Researcher: The target is an SCP2 sterol-binding domain-containing protein from Salipaludibacillus, with this sequence: METLLYSAINDMSQQEQASQLLKKYDIKVKLTCEDRVWYLDFQQSAVNVIQAVEEHEVAVFISGDEEVITHLLKGEDFLLAMSKRGDLIADGALKYLLWLEALFYLYYPKKSH
The binder is an antibody Fv with a heavy chain (HC) and a light chain (LC), each numbered sequentially from its first residue: VH: QVQLVQSGAEVKKPGSSVKVSCKASGGTDDVGVISWVRQAPGQGLEWMGWIMVFLSFSNYAQKFQGRVIITADESSNTAYMELNSLKSEDTAVYYCAKLRYEEDSERRNYYIDGLDIWGQGTMVTVSS VL: DIVLTQTPLSLPVSLGDQASISCRSSQSLEDSNGYIYLHWYLQKPGQSPKLLIYKVSNRASGVPDRFSGSGSGTDFTLKISRVEAEDLGVYFCSQLTYNYTTTFGAGTKLELK

Computed backbone of the complex, before any changes:
């Protein structure tokens, strides 16, 4: 999990389409994977893991077990579909949820069509 | 409530291209995902692709890959579908349609469950 | 690619009849968590399609309770308990997957005898 998360963060800024999407919004995301918590700071076209922040500063909350979060980070499923099925909990404004969905889909593996 | 208004009917020659517009108005800020669907005269519905308008992020049906280009202009809340190398079998009504979002106000969560708002359709006739 | 097969392709009725339309998928529309991506649309003469039933059995806003949907796996059914003149038109089943790809059945024309 941890290795995949840091790899995802690093690769988002290097993948051309994903890096363009990073320009769209500046938000903080709380990612809870079982008993581990990660704060993602999307700011100034970059994303970094940061220390704990005040809950009111978080725009999106995502919570799931390791298997589910791994599928999300690998772009193997769409965030809103996973939330609809109850695989994970995602709470945030629609625009931010769709944006994260696109980022995770674009950054990771080559999509064979 | 959201409305989708499409550009007017077009008559085209084989080998040319057509670009149909779909303007969203009158609703929430988040149009989300717009799909393009066509219907040849007397035939069924055929999905062509989708776009996340505010991200200009699109995906295409395999049949249309290489011939369709779906784009958007977020500032005007408008999606576009361009179909190239037109043939007579491309004669159809072209629809844009919005994915249904089901809002959970308690959790600010959304569910996507089909195409609930449709444009009026744009007839494209391809004839020599 | 998923193929949806509708039967019948034409359904002649008298007003007040019960009507039943079948949709069969080439593969299960049920994901690993039981979510089923099957929807129904009605296209009245000269009009755009309109969402009628979503997620197998949920009526869209404004759809009368004489419409009901059922099914699982690969076999789905739309029923109209008492056909009214406003119900005439073409019915399409459709699937919409987690990545928003969409397939339609060929349609069933509900028409007067």
């Amino acid at each position: 999990m941890e290795t995949l998360l840091y790899s995802a963060i690093n690769d988002m800024s290097q993948q051309e389409q994903a890096s363009q999407l990073l320009k769209k919004y500046d938000i903080k995301v709380k990612l809870t994977c079982e008993d581990r918590v990660w704060y993602l700071d999307f700011q100034q076209s970059a994303v970094n893991v940061i220390q704990a922040v005040e809950e009111h500063e978080v725009a999106v909350f995502i919570s799931g077990d390791e298997e589910v979060i791994t599928h999300l980070l690998k772009g193997e499923d769409f965030l809103l579909a996973m939330s609809k099925r109850g695989d994970l909990i995602a709470d945030g404004a629609l625009k931010y949820l769709l944006w994260l969905e696109a980022l995770f889909y674009l950054y990771y593996p080559k999509k064979s069509h | 409530q959201v409305q989708l208004v499409q550009s007017g009917a077009e008559v085209k020659k084989p080998g040319s291209s057509v670009k149909v517009s779909c303007k969203a108005s009158g609703g929430t800020d988040d149009v989300g995902v717009i799909s393009w669907v066509r219907q040849a005269p007397g035939q069924g519905l055929e999905w062509m692709g989708w776009i996340m308008v505010f991200l200009s992020f699109s995906n295409y049906a395999q049949k249309f890959q290489g011939r369709v280009i779906i784009t958007a202009d977020e500032s005007s809340n408008t999606a576009y579908m361009e179909l190239n190398s037109l043939k007579s079998e491309d004669t159809a009504v072209y629809y844009c349609a919005k994915l249904r979002y089901e809002e959970d106000s308690e959790r600010r969560n959304y569910y996507i469950d089909g195409l609930d708002i449709w444009g009026q359709g744009t007839m494209v006739t391809v004839s020599s | 690619d998923i193929v949806l097969t509708q039967t019948p392709l034409s359904l002649p009725v008298s007003l007040g009849d019960q009507a039943s339309i079948s949709c069969r998928s080439s593969q299960s529309l049920e994901d690993s968590n039981g979510y089923i991506y099957l929807h129904w649309y009605l296209q009245k003469p000269g009009q755009s399609p309109k969402l009628l039933i979503y997620k197998v059995s949920n009526r869209a806003s404004g759809v009368p309770d004489r419409f009901s949907g059922s099914g699982s796996g690969t076999d789905f059914t739309l029923k109209i308990s008492r056909v009214e003149a406003e119900d005439l038109g073409v019915y399409f089943c459709s699937q919409l997957t987690y990545n928003y790809t969409t397939t339609f059945g060929a349609g069933t024309k509900l028409e007067l005898k």
Structures and outcomes here are all computed by a structure prediction model, not measured, and real binding may differ.

Researcher: The first design puts HC R107Y into CDR-H3. Does that make this a weaker binder of the target?

Modeller: Not weaker, just equivalent by prediction, so the starting design remains the working design. R107 only grazes target S83, I89, A90 and D91, and Y107 has no lasting contact. The arginine's positive charge could in principle attract D91, but with so light a touch there is probably little to lose.

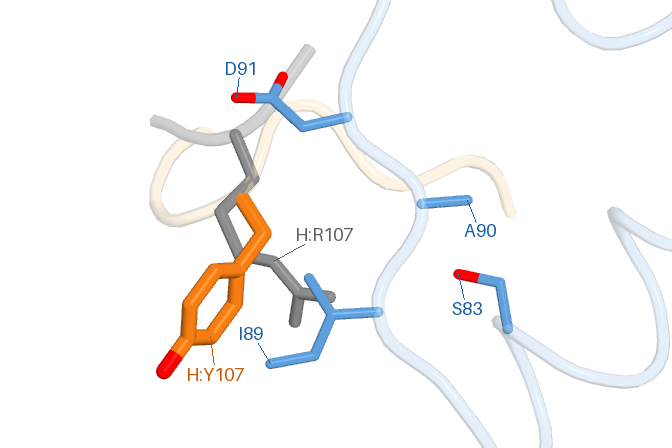
HC R107Y, with the old side chain in gray, the new one in orange and target residues S83, I89, A90 and D91 in blue. Dashes in these pictures mark polar contacts in a single prediction; the description keeps to bonds found in a majority of the models.

Researcher: Suppose the working design acquires HC R107A instead. Which way would binding move?

Modeller: Probably nowhere; predicted binding stays flat, and the working design is unchanged. A107 is too short to replace even the light contacts of R107. Elsewhere in CDR-H3, R108 loses its packing on target G92, Y110 its packing on A93, and D113 its salt bridge with K84. The contacts don't explain why those losses leave the ranking level.

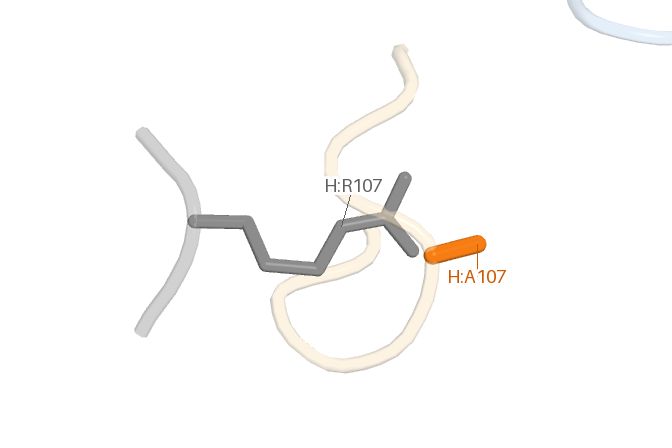
HC R107A, with the old binder laid onto the new pose; no target residue is close enough to be drawn.

Researcher: Now LC N99D, in CDR-L3. Stronger binder, weaker binder, or no change?

Modeller: No change is predicted, and the design is not carried forward. N99 packs on target F78, and D99 does the same. The two side chains are close in size, which may be why the contact survives the added negative charge. Around it, HC W50 gains packing on F78, while HC I112 loses its packing on L80.

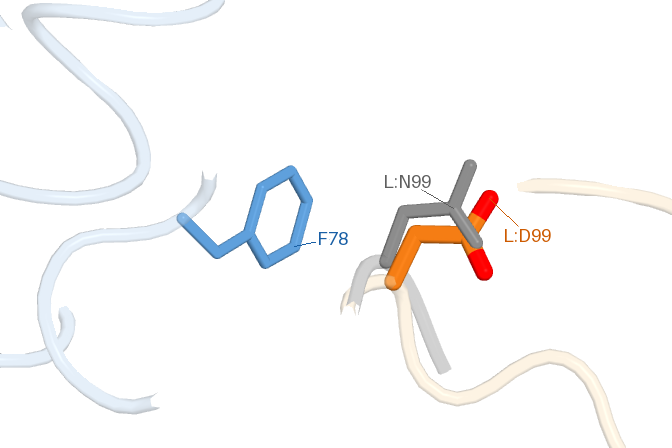
LC N99D, with target residue F78 in blue.

Researcher: Next, HC F54D in CDR-H2. Should I expect it to boost binding?

Modeller: No, expect no change; the working design stays as it is. The local picture does alter, though. F54 packs on target Y25, K95 and L98, and its backbone hydrogen-bonds to K24. D54 merely grazes K24. A small, charged side chain can't replace an aromatic ring on a greasy surface, although its charge is opposite to that of K24. The whole pose shifts too: HC F57 now packs on F78 and HC E103 reaches L94, which may offset the loss.

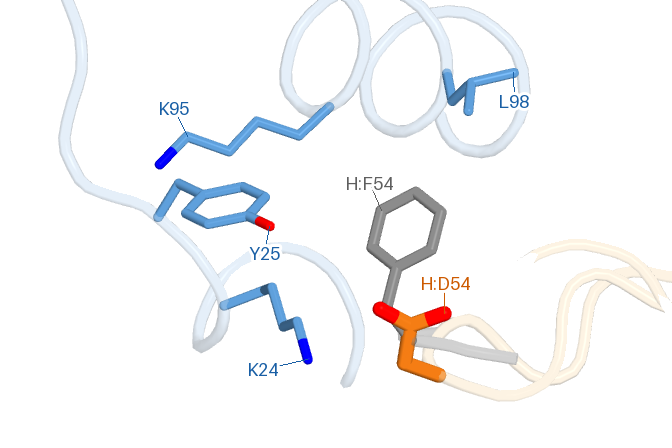
HC F54D, with target residues K24, Y25, K95 and L98 in blue.

Researcher: Back to position 107, this time with HC R107I. Is that a weaker binder?

Modeller: Neither weaker nor stronger, according to the prediction, so it isn't kept. I107 retains a slight touch on target I89 and nothing else. Tyrosine, alanine and isoleucine now all come out level with arginine here, which suggests that this side chain contributes little, whether charged, aromatic, small or greasy.

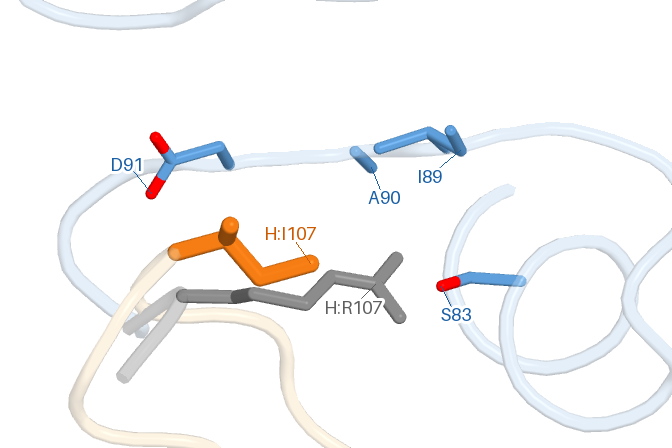
HC R107I, with target residues S83, I89, A90 and D91 in blue.

Researcher: If the working design takes on HC I112P, later in CDR-H3, which direction does binding go?

Modeller: It most likely stays flat, and the working design stands. I112 packs on target L80 and its backbone hydrogen-bonds to K84; P112 keeps both. Proline is still nonpolar, so it can plausibly sit against the leucine. On the light chain, Y35 loses its packing on K84 and R85, while N33 gains a hydrogen bond to the backbone of R85.

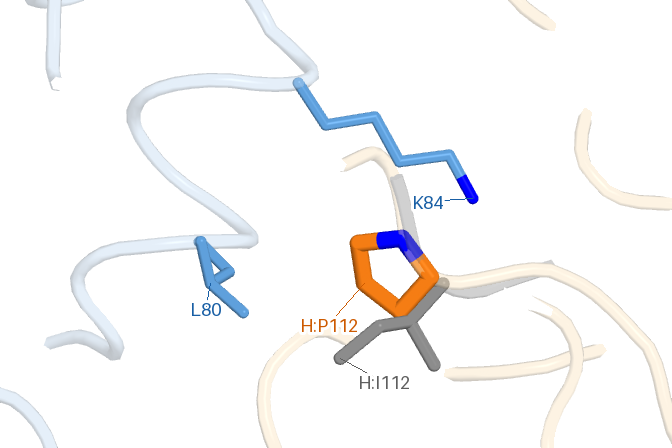
HC I112P, with target residues L80 and K84 in blue.

Researcher: And HC I112L at the same position: stronger, weaker, or no change?

Modeller: No change, as modelled, and no new working design. Yet here L112 loses both the packing on target L80 and the backbone hydrogen bond to K84. Leucine is as greasy as isoleucine, so polarity doesn't account for the lost contacts. Since the ranking holds without them, they may matter less than they appear to.

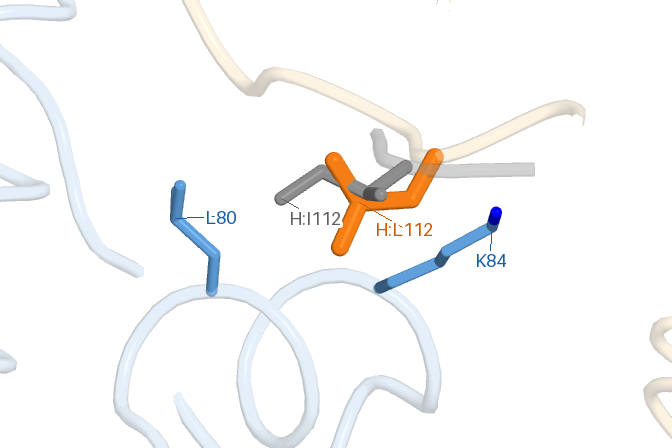
HC I112L, with target residues L80 and K84 in blue.

Researcher: HC R108G removes a charged side chain from CDR-H3. Should I expect a boost?

Modeller: No, the prediction is for no change, and the substitution is dropped. R108 forms a salt bridge with target D91 and packs on G92. G108 has no side chain to do either and only brushes A90 and D91. The level ranking suggests that this charge pair adds little overall, perhaps because it sits in a solvent-exposed spot, though the contacts can't show that.

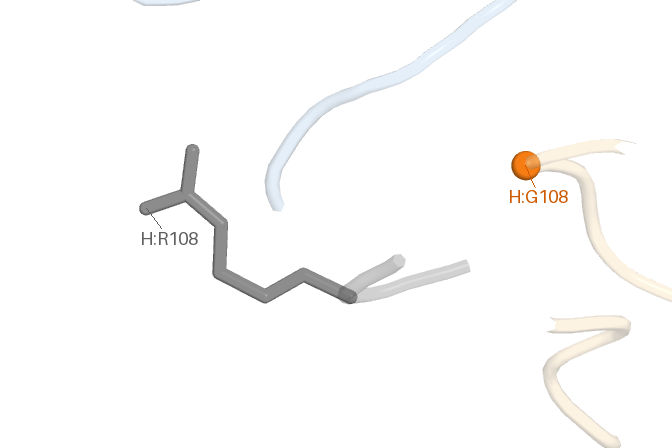
HC R108G, with the old binder laid onto the new pose; no target residue is close enough to be drawn.

Researcher: Return to CDR-H2 with HC F54I. Does this make a weaker binder?

Modeller: Not weaker, just equivalent in the prediction; F54 stays in the working design. I54 keeps the backbone hydrogen bond to target K24 and the packing on K95, but gives up Y25 and L98. It is greasy like phenylalanine but smaller, which fits its narrower reach.

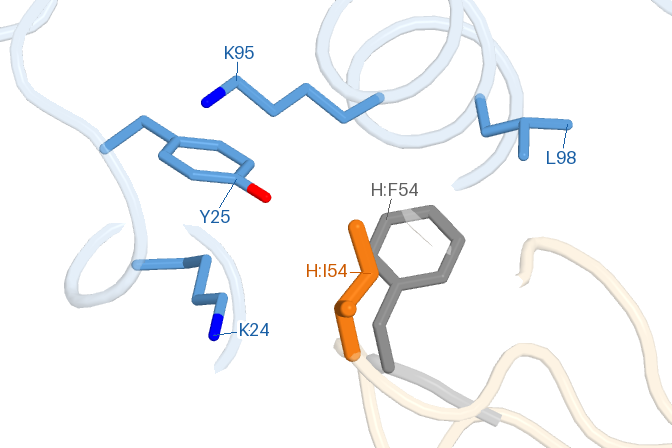
HC F54I, with target residues K24, Y25, K95 and L98 in blue.

Researcher: What if the working design acquires HC F54V, one carbon shorter than isoleucine?

Modeller: Downward, most likely: it is predicted to be plainly worse, and it isn't adopted. The model doesn't settle on a trustworthy placement for this design, so there are no new contacts to read. Valine may be too small to fill the space F54 occupies against target Y25, K95 and L98. Size can't be the whole story, since aspartate is also small and came out level, in a shifted pose.

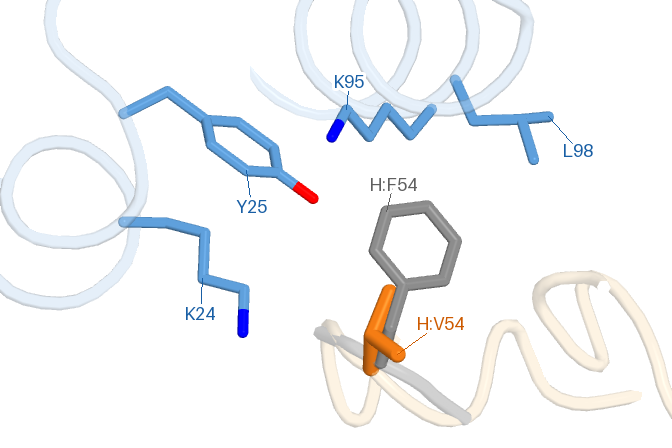
HC F54V, with target residues K24, Y25, K95 and L98 in blue.

Researcher: On the light chain, try LC E30D in CDR-L1. Stronger binder, weaker binder, or no change?

Modeller: Stronger binder, by prediction, and a plain gain, so LC E30D enters the working design. Neither E30 nor D30 has a steady contact with the target. The substitution keeps the negative charge and shortens the side chain. Elsewhere, HC Y101 gains packing on target L80 and HC N109 gains packing on S83 plus a hydrogen bond to its backbone, while LC D31 loses its salt bridge with R85. Any benefit would have to be indirect, and the contacts don't show how it arises.

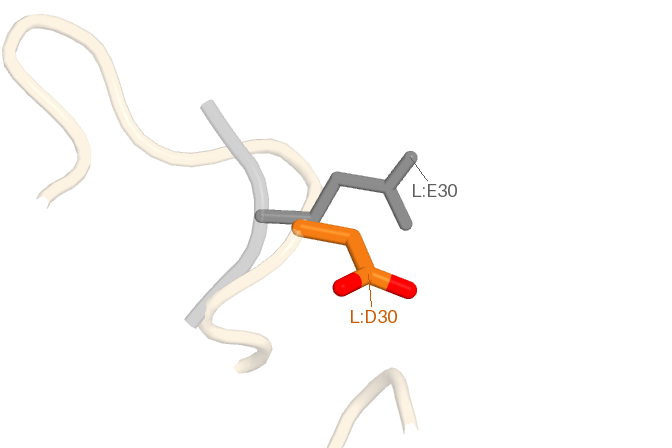
LC E30D, with the old side chain in gray and the new one in orange; no target residue is close enough to be drawn.

Researcher: With LC D30 in place, should I expect HC F54P to boost binding?

Modeller: No, expect a decline; it is predicted to be worse, and the working design keeps F54. P54 still makes the backbone hydrogen bond to target K24 but loses all the packing on Y25, K95 and L98. That bond alone evidently doesn't preserve the ranking. HC Y101 also lets go of L98, and HC N109 loses its hydrogen bond to the backbone of S83.

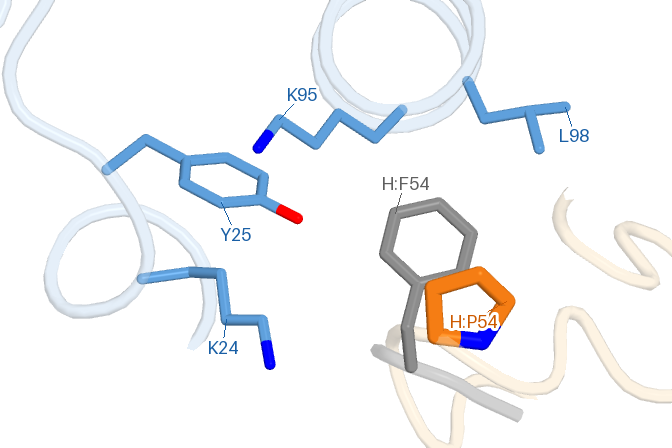
HC F54P, with target residues K24, Y25, K95 and L98 in blue.

Researcher: One position earlier is HC V53I. Does that weaken the binder?

Modeller: Not weaker; much stronger, in fact, as predicted. The working design now carries HC V53I as well as LC E30D. Neither V53 nor I53 holds a steady contact with the target, and no other contact is reported to change. Isoleucine is slightly larger and just as greasy, so it might steady CDR-H2 from within, but that is a guess the contacts can't confirm.

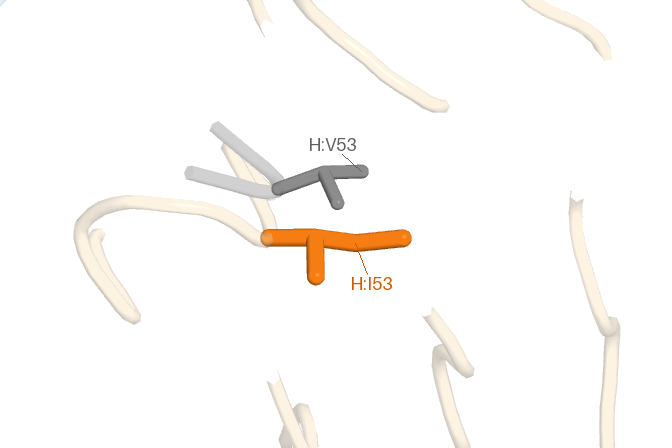
HC V53I, with the old side chain in gray and the new one in orange; no target residue is close enough to be drawn.

Researcher: Suppose this working design now takes LC N99S. Where does binding move?

Modeller: Sharply downward, most likely, so N99 stays. S99 still packs on target F78, so its own contact doesn't explain the drop. Its neighbor LC Y98 leaves D77 and F78 for A81, and HC Y101 loses L80. Serine is smaller than asparagine, and that may unsettle the loop around F78. Aspartate, nearer in size, came out level, though in an earlier working design.

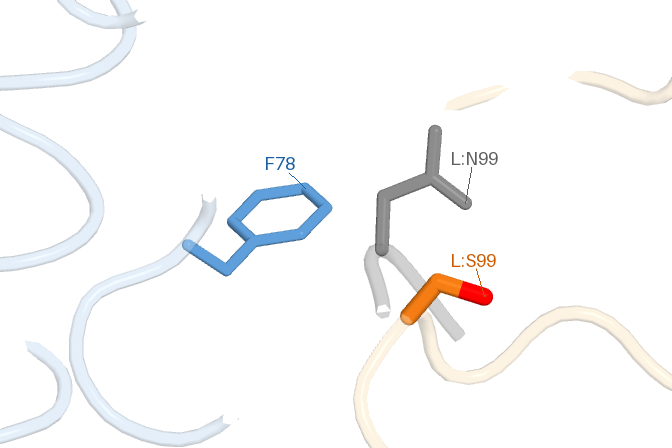
LC N99S, with target residue F78 in blue.

Researcher: Sort HC L55M, in CDR-H2, into stronger, weaker, or no change.

Modeller: Weaker binder, and by a large margin in the prediction; L55 is retained. M55 keeps the packing on target L21 and W99 and even adds L98. The losses lie elsewhere: HC V31 leaves L94, while HC F57 and LC Y98 both leave F78. Methionine is greasy but longer and more flexible than leucine, which may suit this tight spot less well.

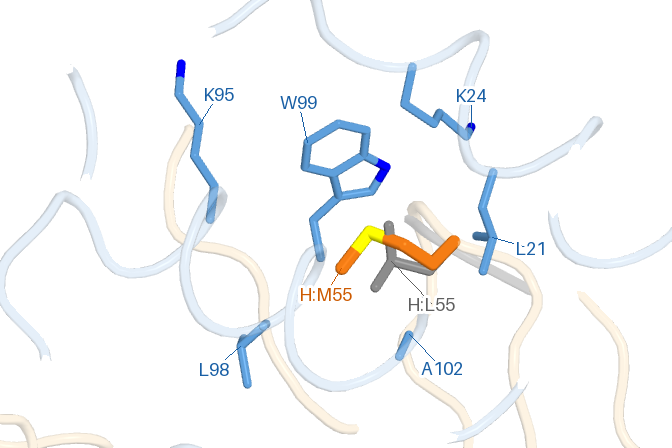
HC L55M, with target residues L21, K24, K95, L98, W99 and A102 in blue.

Researcher: Should I expect HC W50L, also in CDR-H2, to boost binding?

Modeller: No, expect a steep decline; W50 stays in the working design. W50 packs on target F78, and L50 has no steady contact with the target. Leucine is greasy but lacks the broad aromatic surface that tryptophan offers another aromatic residue. LC Y98 also loses D77 and F78, and HC Y101 loses L80; new packing on L98 and K84 doesn't make up for this.

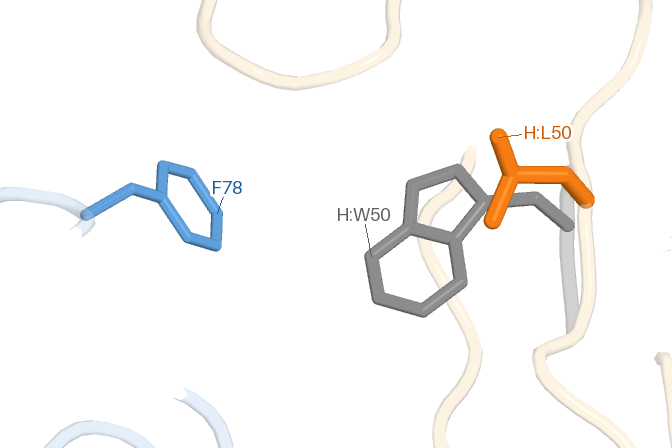
HC W50L, with target residue F78 in blue.

Researcher: Last, HC N109Y in CDR-H3. Is it a weaker binder?

Modeller: Not weaker, just equivalent by prediction, so N109 stays. N109 packs on target S83, whereas Y109 only skims it. The larger aromatic ring finds no steady partner, which may be why its extra size brings no gain.

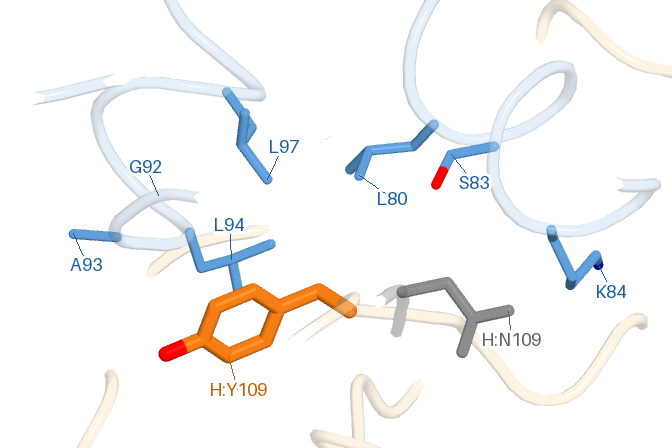
HC N109Y, with target residues L80, S83, K84, G92, A93, L94 and L97 in blue.

Researcher: Which design finishes best, and how does it compare with the start?

Modeller: The one carrying LC E30D and HC V53I, which is predicted to be far better than the start. Its sequence is: VH: QVQLVQSGAEVKKPGSSVKVSCKASGGTDDVGVISWVRQAPGQGLEWMGWIMIFLSFSNYAQKFQGRVIITADESSNTAYMELNSLKSEDTAVYYCAKLRYEEDSERRNYYIDGLDIWGQGTMVTVSS VL: DIVLTQTPLSLPVSLGDQASISCRSSQSLDDSNGYIYLHWYLQKPGQSPKLLIYKVSNRASGVPDRFSGSGSGTDFTLKISRVEAEDLGVYFCSQLTYNYTTTFGAGTKLELK

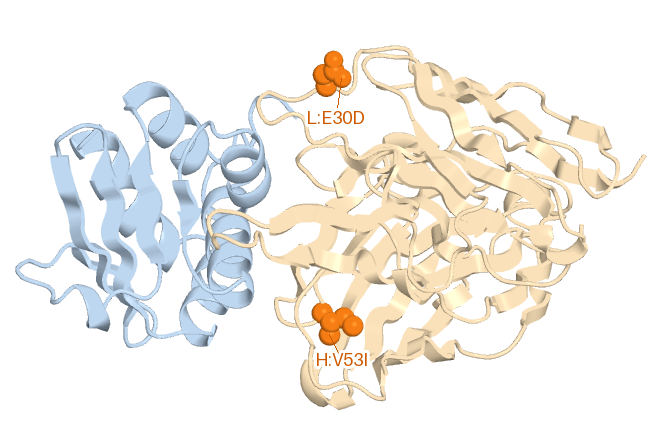
The whole final complex, with the target in pale blue, the binder in pale orange and the side chains that differ from the start as orange spheres.

Researcher: So what does this target want from a binder?

Modeller: The predictions favor aromatic and greasy side chains over its exposed nonpolar patches. F78 is a focal point, covered by HC W50 and F57 with LC Y98, N99 and Y100. Keep tryptophan at HC 50, since leucine fares far worse, and asparagine at LC 99, where aspartate was tolerated earlier but serine was not.

Along the helix containing L94, L98 and W99, keep leucine at HC 55, because methionine ranks far lower. Phenylalanine is the safest choice at HC 54: isoleucine and aspartate come out level, but valine and proline fall. HC Y101 and Y110 add packing on L80 and L94.

Around K84 and R85, LC S32, N33, Y35 and Y37 supply polar groups and rings, while HC E74 pairs its negative charge with K24. None of these was tested by substitution.

HC 107, 108, 109 and 112 look tolerant, so the predictions give little reason to expect much from them. Both gains came from small, conservative substitutions at positions that don't steadily touch the target, LC 30 and HC 53. It is worth looking beyond direct contacts, then, while accepting that the contacts leave those gains unexplained.